# Substitutions in a minibinder for a B12-binding N-terminal domain-containing protein

The target is a B12-binding N-terminal domain-containing protein from an Elusimicrobiota bacterium.

Target sequence: MSDKFNLSQLTQEIISSQLKGSPDAPSMAAEIAKKTIVAGVRGTQTSGQIPQETVEQICLGAMKGLLLLEKDLPKAAVHILNRMAEASSELHMDPEEMMTWAMRGISRITPLVSTDIRWNIQRAIEDQYMGAGEVFARLCGEISS

Starting binder: SDAFLDEVAKVLVKQYKVFLAENSDADEEEKKELLKQKMNFYRQVSGSSDEKVEKIIEKKLLQ

All structures and binding effects here are model predictions, and experiments might show something different.

1. Q15E is predicted to weaken binding. In the starting binder, Q15 on helix 1 hydrogen-bonds to the backbone of target N6, while the variant cannot be placed reliably. Glutamate keeps the shape but cannot donate a hydrogen bond, so the neutral amide probably matters.

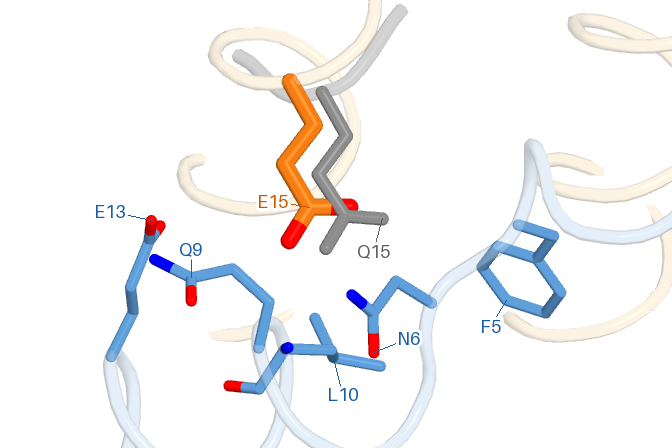
Q15E near target F5, N6 and L10, with the old side chain gray, the new one orange and target residues blue. In every panel, a dashed line is a polar contact in that particular model; the text follows the consensus of the predictions, so the two can differ.

2. F4V/K14N/F41I comes out far behind in the prediction, with no dependable binding mode. In the incumbent, F4 lies against target I14, I32 and K35, and K14 forms a salt bridge with target E13. F41, on helix 2, spans target F5, L7, L10, T36 and G40. Shrinking both rings and removing the charge plausibly costs hydrophobic cover and electrostatic attraction together.

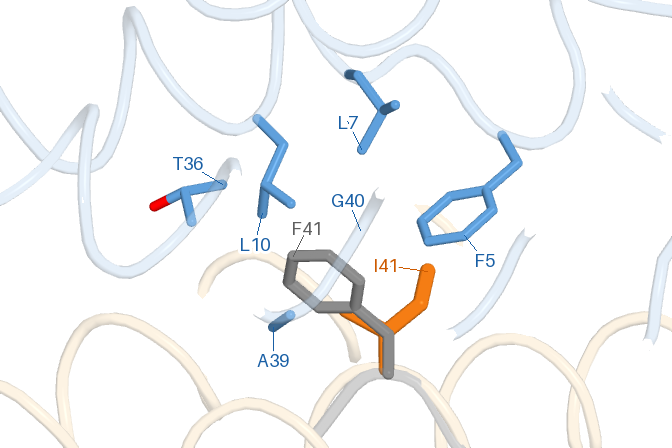
F41I overlaid on the earlier pose, with target F5, L7, L10 and T36.

3. A3R/E30F/Q44Y is predicted to weaken binding. The incumbent's A3 only grazes target Q18, E30 pairs with target K4, and Q44 rests on target A39. Phenylalanine cannot keep that salt bridge, but the variant's placement is too uncertain to say which substitution hurts.

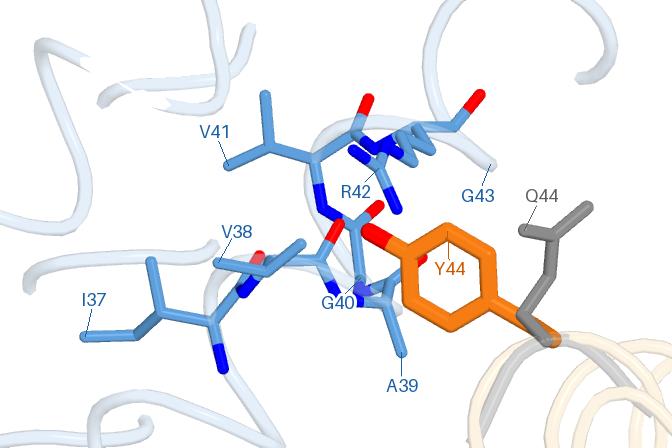
Q44Y overlaid on the earlier pose, with target A39, R42 and G43.

4. F4Y/V11S/I56L is predicted to strengthen binding greatly and becomes the incumbent. Y4 keeps the ring's contacts with target I14, I32 and K35 and adds a hydrogen bond to T36. S11 still touches target L10 and now hydrogen-bonds to E13, which valine merely leaned against. Binder Q15 also settles against target N6, while position 56, on helix 3, makes no lasting contact either way. The new hydroxyls, each finding a polar partner beside hydrophobic surface, are the likely explanation, though neither is tested alone.

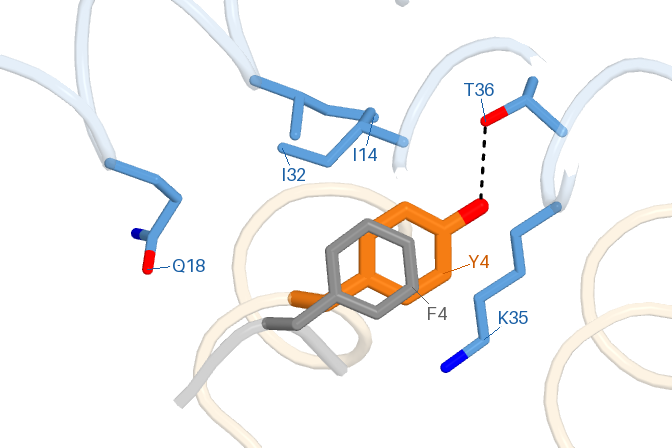
F4Y with target I14, I32, K35 and T36.

5. L12I/Q44M falls behind the incumbent in the prediction. On helix 1, I12 keeps leucine's contact with target F5 but loses L10. M44 moves from target A39 to R42, and binder K38 gains contact with target F5. Trading a polar amide for methionine beside an arginine may be unfavorable, but the substitutions are not separated here.

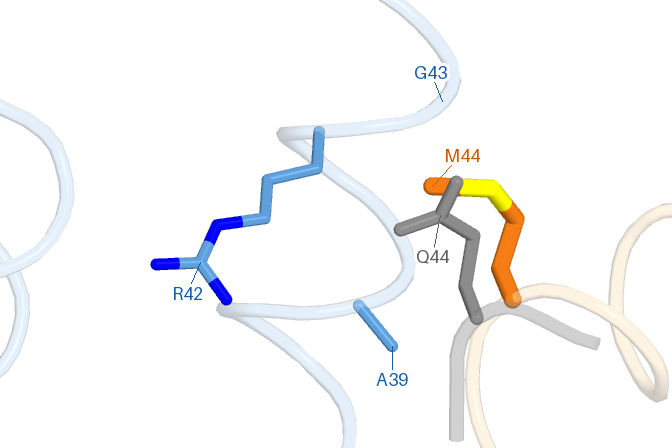
Q44M with target A39, R42 and G43.

6. With Y4F/S11K/L34I, predicted binding weakens sharply and the binder has no trustworthy placement. The hydroxyls that bond to target T36 and E13 are both removed, and L34, which lies against target K4 from helix 2, becomes β-branched. Lysine could in principle pair with E13, but any such benefit does not rescue this combination.

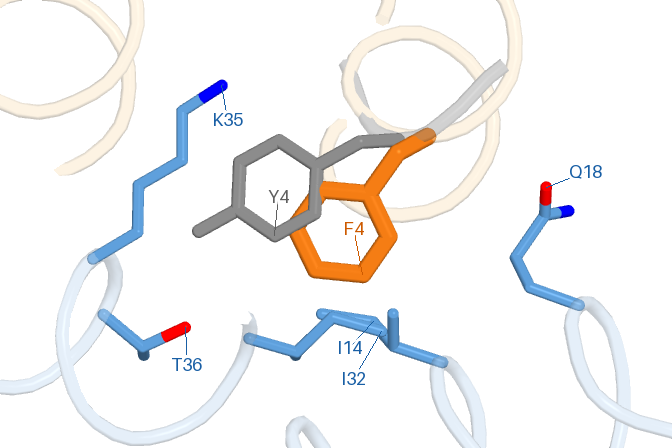
Y4F overlaid on the earlier pose, with target I14, I32, K35 and T36.

7. E7K comes out behind in the prediction. On helix 1, E7 touches target I14, S17 and Q18 and hydrogen-bonds to S17. K7 stays against I14 and S17 and reaches target E13, but loses Q18 and the hydrogen bond without forming a salt bridge. The site seems to prefer an acceptor for the serine hydroxyl.

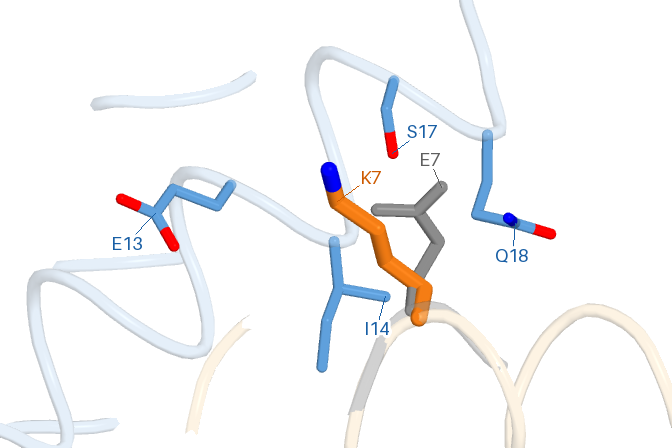
E7K with target E13, I14, S17 and Q18.

8. The prediction puts A3K/V8Y/L34N behind the incumbent. Where V8 touches only target I14, Y8 also reaches L10 and hydrogen-bonds to T36. However, binder Y4 loses its own bond to T36 and shifts from target K35 toward Q18, suggesting that the tyrosines compete. N34 lets go of target K4, and K3 only brushes the surface. Added contacts from binder K38 and F41 apparently do not compensate.

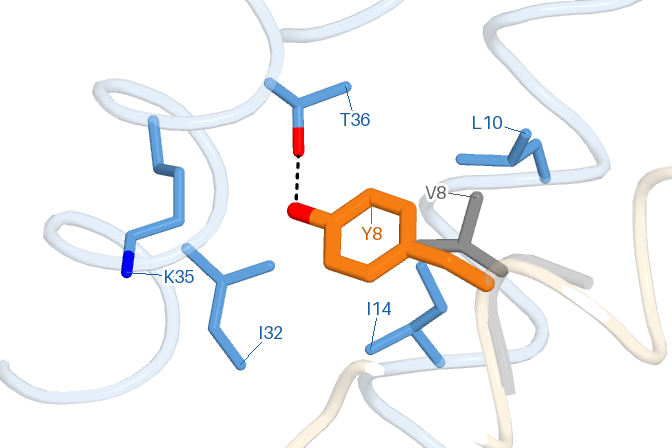
V8Y with target L10, I14 and T36.

9. Y4F/E7L/Q44E is predicted to weaken binding substantially. F4 holds target I14 and K35 but loses I32 and the bond to T36. L7 remains against target S17 and Q18, without the hydrogen bond or the I14 contact. E44 adds target R42 to its A39 contact, and binder Q37 reaches target S47. Stripping polar anchors from helix 1 probably outweighs these gains.

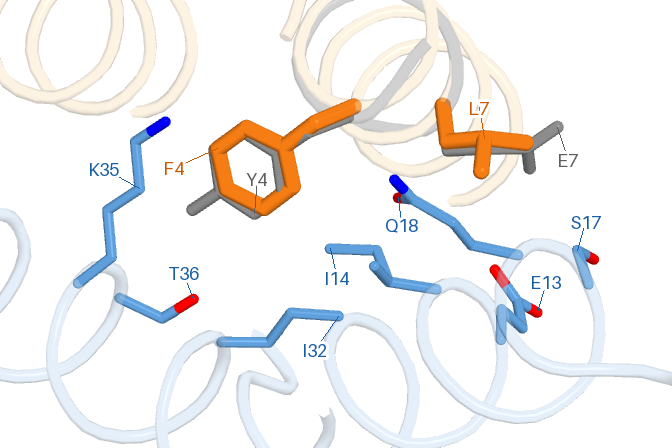
Y4F and E7L with target I14, S17, Q18, I32 and T36.

10. A3S/Y4Q lands far behind in the prediction, and its position on the target is unresolved. Since A3 hardly meets the target, losing Y4 is the likelier cause. Glutamine can hydrogen-bond, but offers no broad ring to cover target I14, I32 and the aliphatic part of K35.

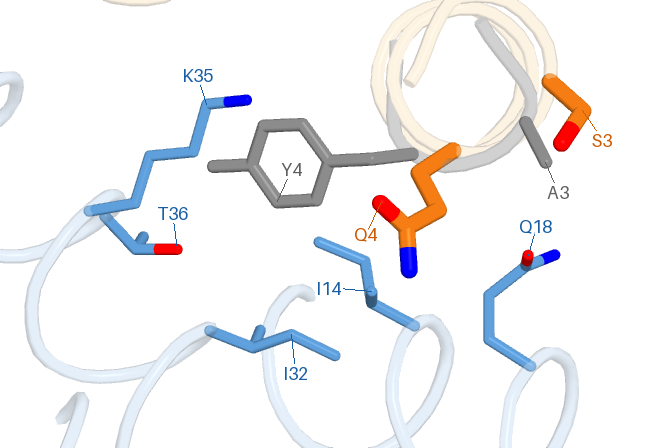
Y4Q and A3S overlaid on the earlier pose, with target I14, Q18, I32 and T36.

11. For Q15M/E30L/Q37Y, the prediction is much weaker binding, with no reliable arrangement of the complex. Methionine cannot replace Q15's bond to the target N6 backbone, nor leucine E30's salt bridge with target K4. Q37 only skims target F5 and S47. As with Q15E, losing the amide may contribute.

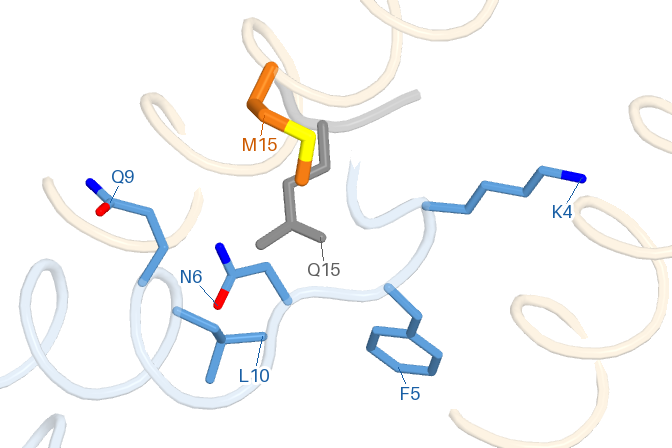
Q15M overlaid on the earlier pose, with target K4, F5 and N6.

12. A3P/K38M comes out ahead in the prediction, and both substitutions are carried forward. P3 makes a backbone hydrogen bond to target Q18, which alanine scarcely reached, and proline is often tolerated in a helix's first turn. On helix 2, M38 trades lysine's bond to the target K4 backbone for contact with F5, which binder L34 now touches too. A more hydrophobic seat for that ring could explain the gain, as could the new bond.

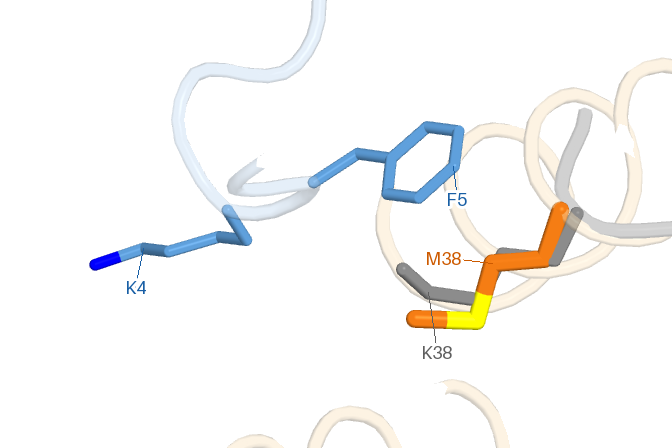
K38M with target K4 and F5.

13. F41R/V45F leaves predicted binding about the same, so the incumbent stays. R41 retains only target F5 from phenylalanine's broad footprint. F45, a helical turn along, extends from target A39 onto L7 and T36, recovering part of that surface. Binder S11 and Q15 gain contacts, while Y4 loses target I32. The patch seems able to take its aromatic cover from either position.

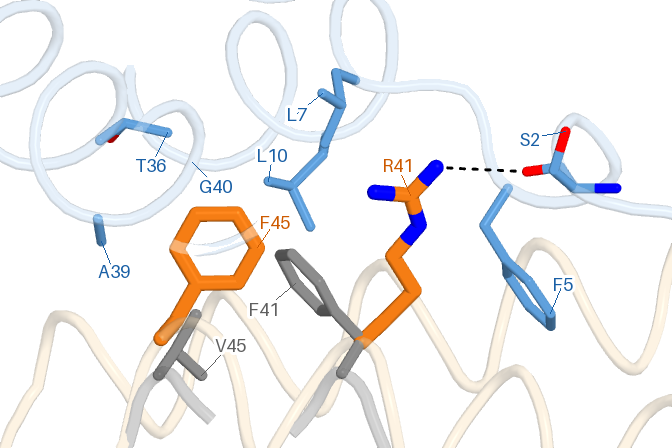
F41R and V45F with target F5, L7, T36 and A39, the old binder overlaid on the new pose.

14. A large predicted loss of binding follows E7R/Q37F/F41A, which cannot be positioned with confidence. Arginine removes the carboxylate that bonds to target S17, and alanine removes the ring at 41, this time with no replacement at 45. Q37 has only marginal contact with the target's N-terminus, so the other substitutions are the stronger suspects.

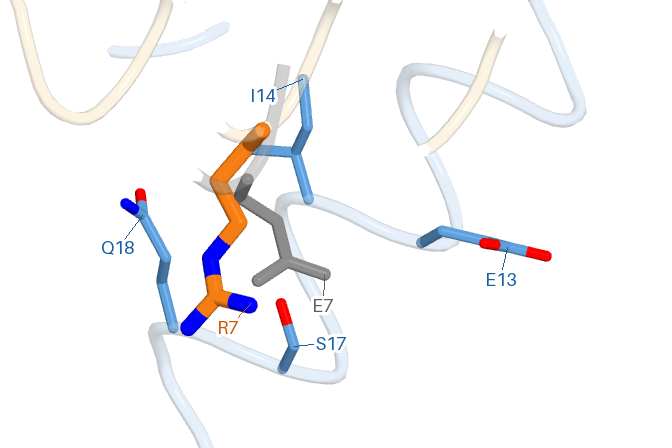
E7R with target E13, I14, S17 and Q18.

15. L12I is predicted to strengthen binding and joins the incumbent. As before, isoleucine keeps target F5 and gives up L10, so the contacts do not explain the gain. The earlier setback with L12I/Q44M may therefore reflect M44, although the binder has since acquired P3 and M38.

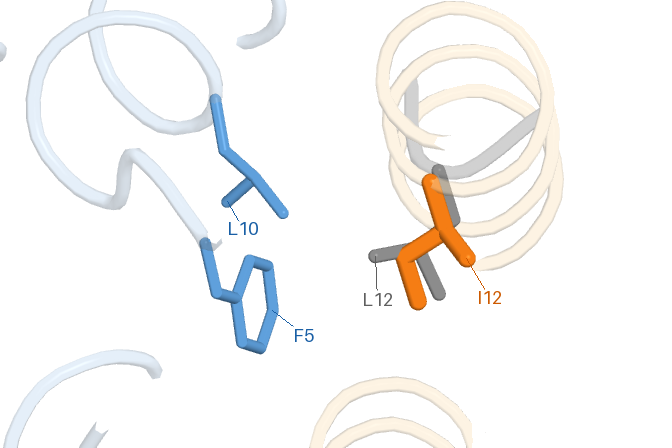
L12I with target F5 and L10.

16. Q15A/L34S/N40D trails far behind in the prediction. A15 no longer holds target N6, and S34 gives up leucine's contact with target F5 and only just reaches K4. On helix 2, D40 loses asparagine's hydrogen bond to target T46, and binder Q37 slips off target S2. Much of the hold on the target's N-terminal loop disappears, which likely contributes.

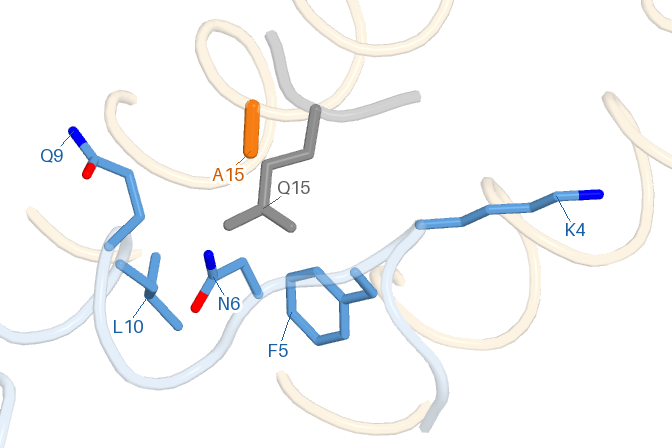
Q15A with target K4, F5 and N6.

17. K36S/Q37K/Q44E makes essentially no difference to predicted binding and is not kept. In the incumbent, Q37 now lies against target M1 and S2 and bonds to the S2 backbone, whereas K37 makes only glancing contacts. Position 36 has no persistent partner either way, and E44 rests on target A39 as glutamine does. These peripheral positions appear tolerant, unless their effects cancel.

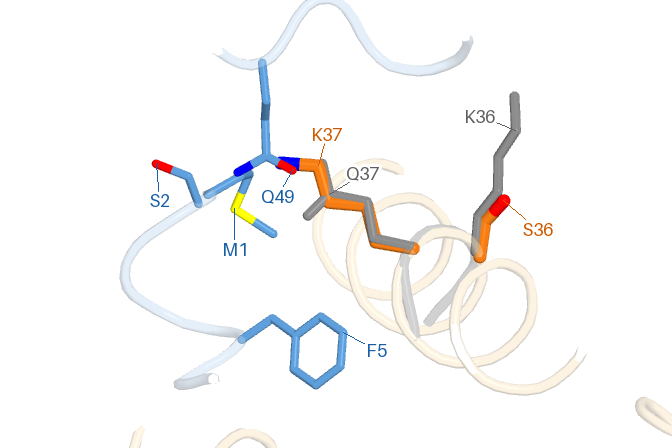
Q37K and K36S with target M1, S2, F5 and Q49.

The best design comes from variant 15 and carries A3P/F4Y/V11S/L12I/K38M/I56L. It is predicted to bind far more strongly than the starting binder, with a confidently modelled interface.

Final binder: SDPYLDEVAKSIVKQYKVFLAENSDADEEEKKELLKQMMNFYRQVSGSSDEKVEKLIEKKLLQ

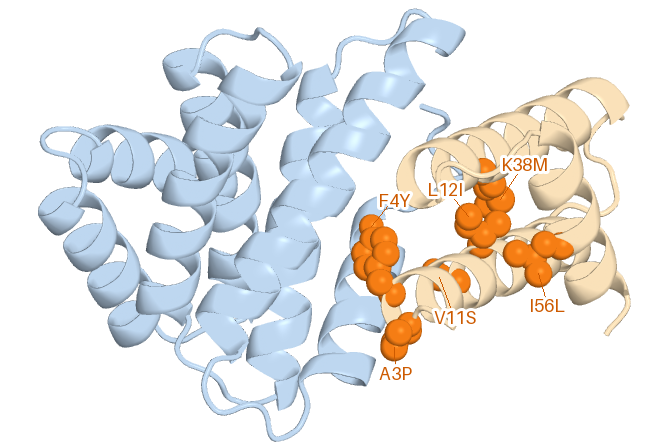
The final complex, with the target pale blue, the binder pale orange and side chains that differ from the start as orange spheres.

For this target, the predictions favor hydrophobic cover edged with specific hydrogen bonds. On binder helix 1, that means tyrosine at 4 over target I14 and I32 and bonded to T36, glutamate at 7 for target S17, and glutamine at 15 for the target N6 backbone. Serine at 11 and lysine at 14 engage target E13, while proline at 3 bonds to Q18. Target F5 is best served by nonpolar binder residues: I12, L34, M38 and F41. The patch around target L7 and T36 appears to want an aromatic ring, from binder 41 or possibly 45.

The predictions argue against replacing Q15, putting a positive charge at 7, crowding Y4 with a tyrosine at 8, making 34 small and polar, or shrinking 41 without compensation. Only Q15E, E7K and L12I are tested alone, so the other preferences are inferred from combinations.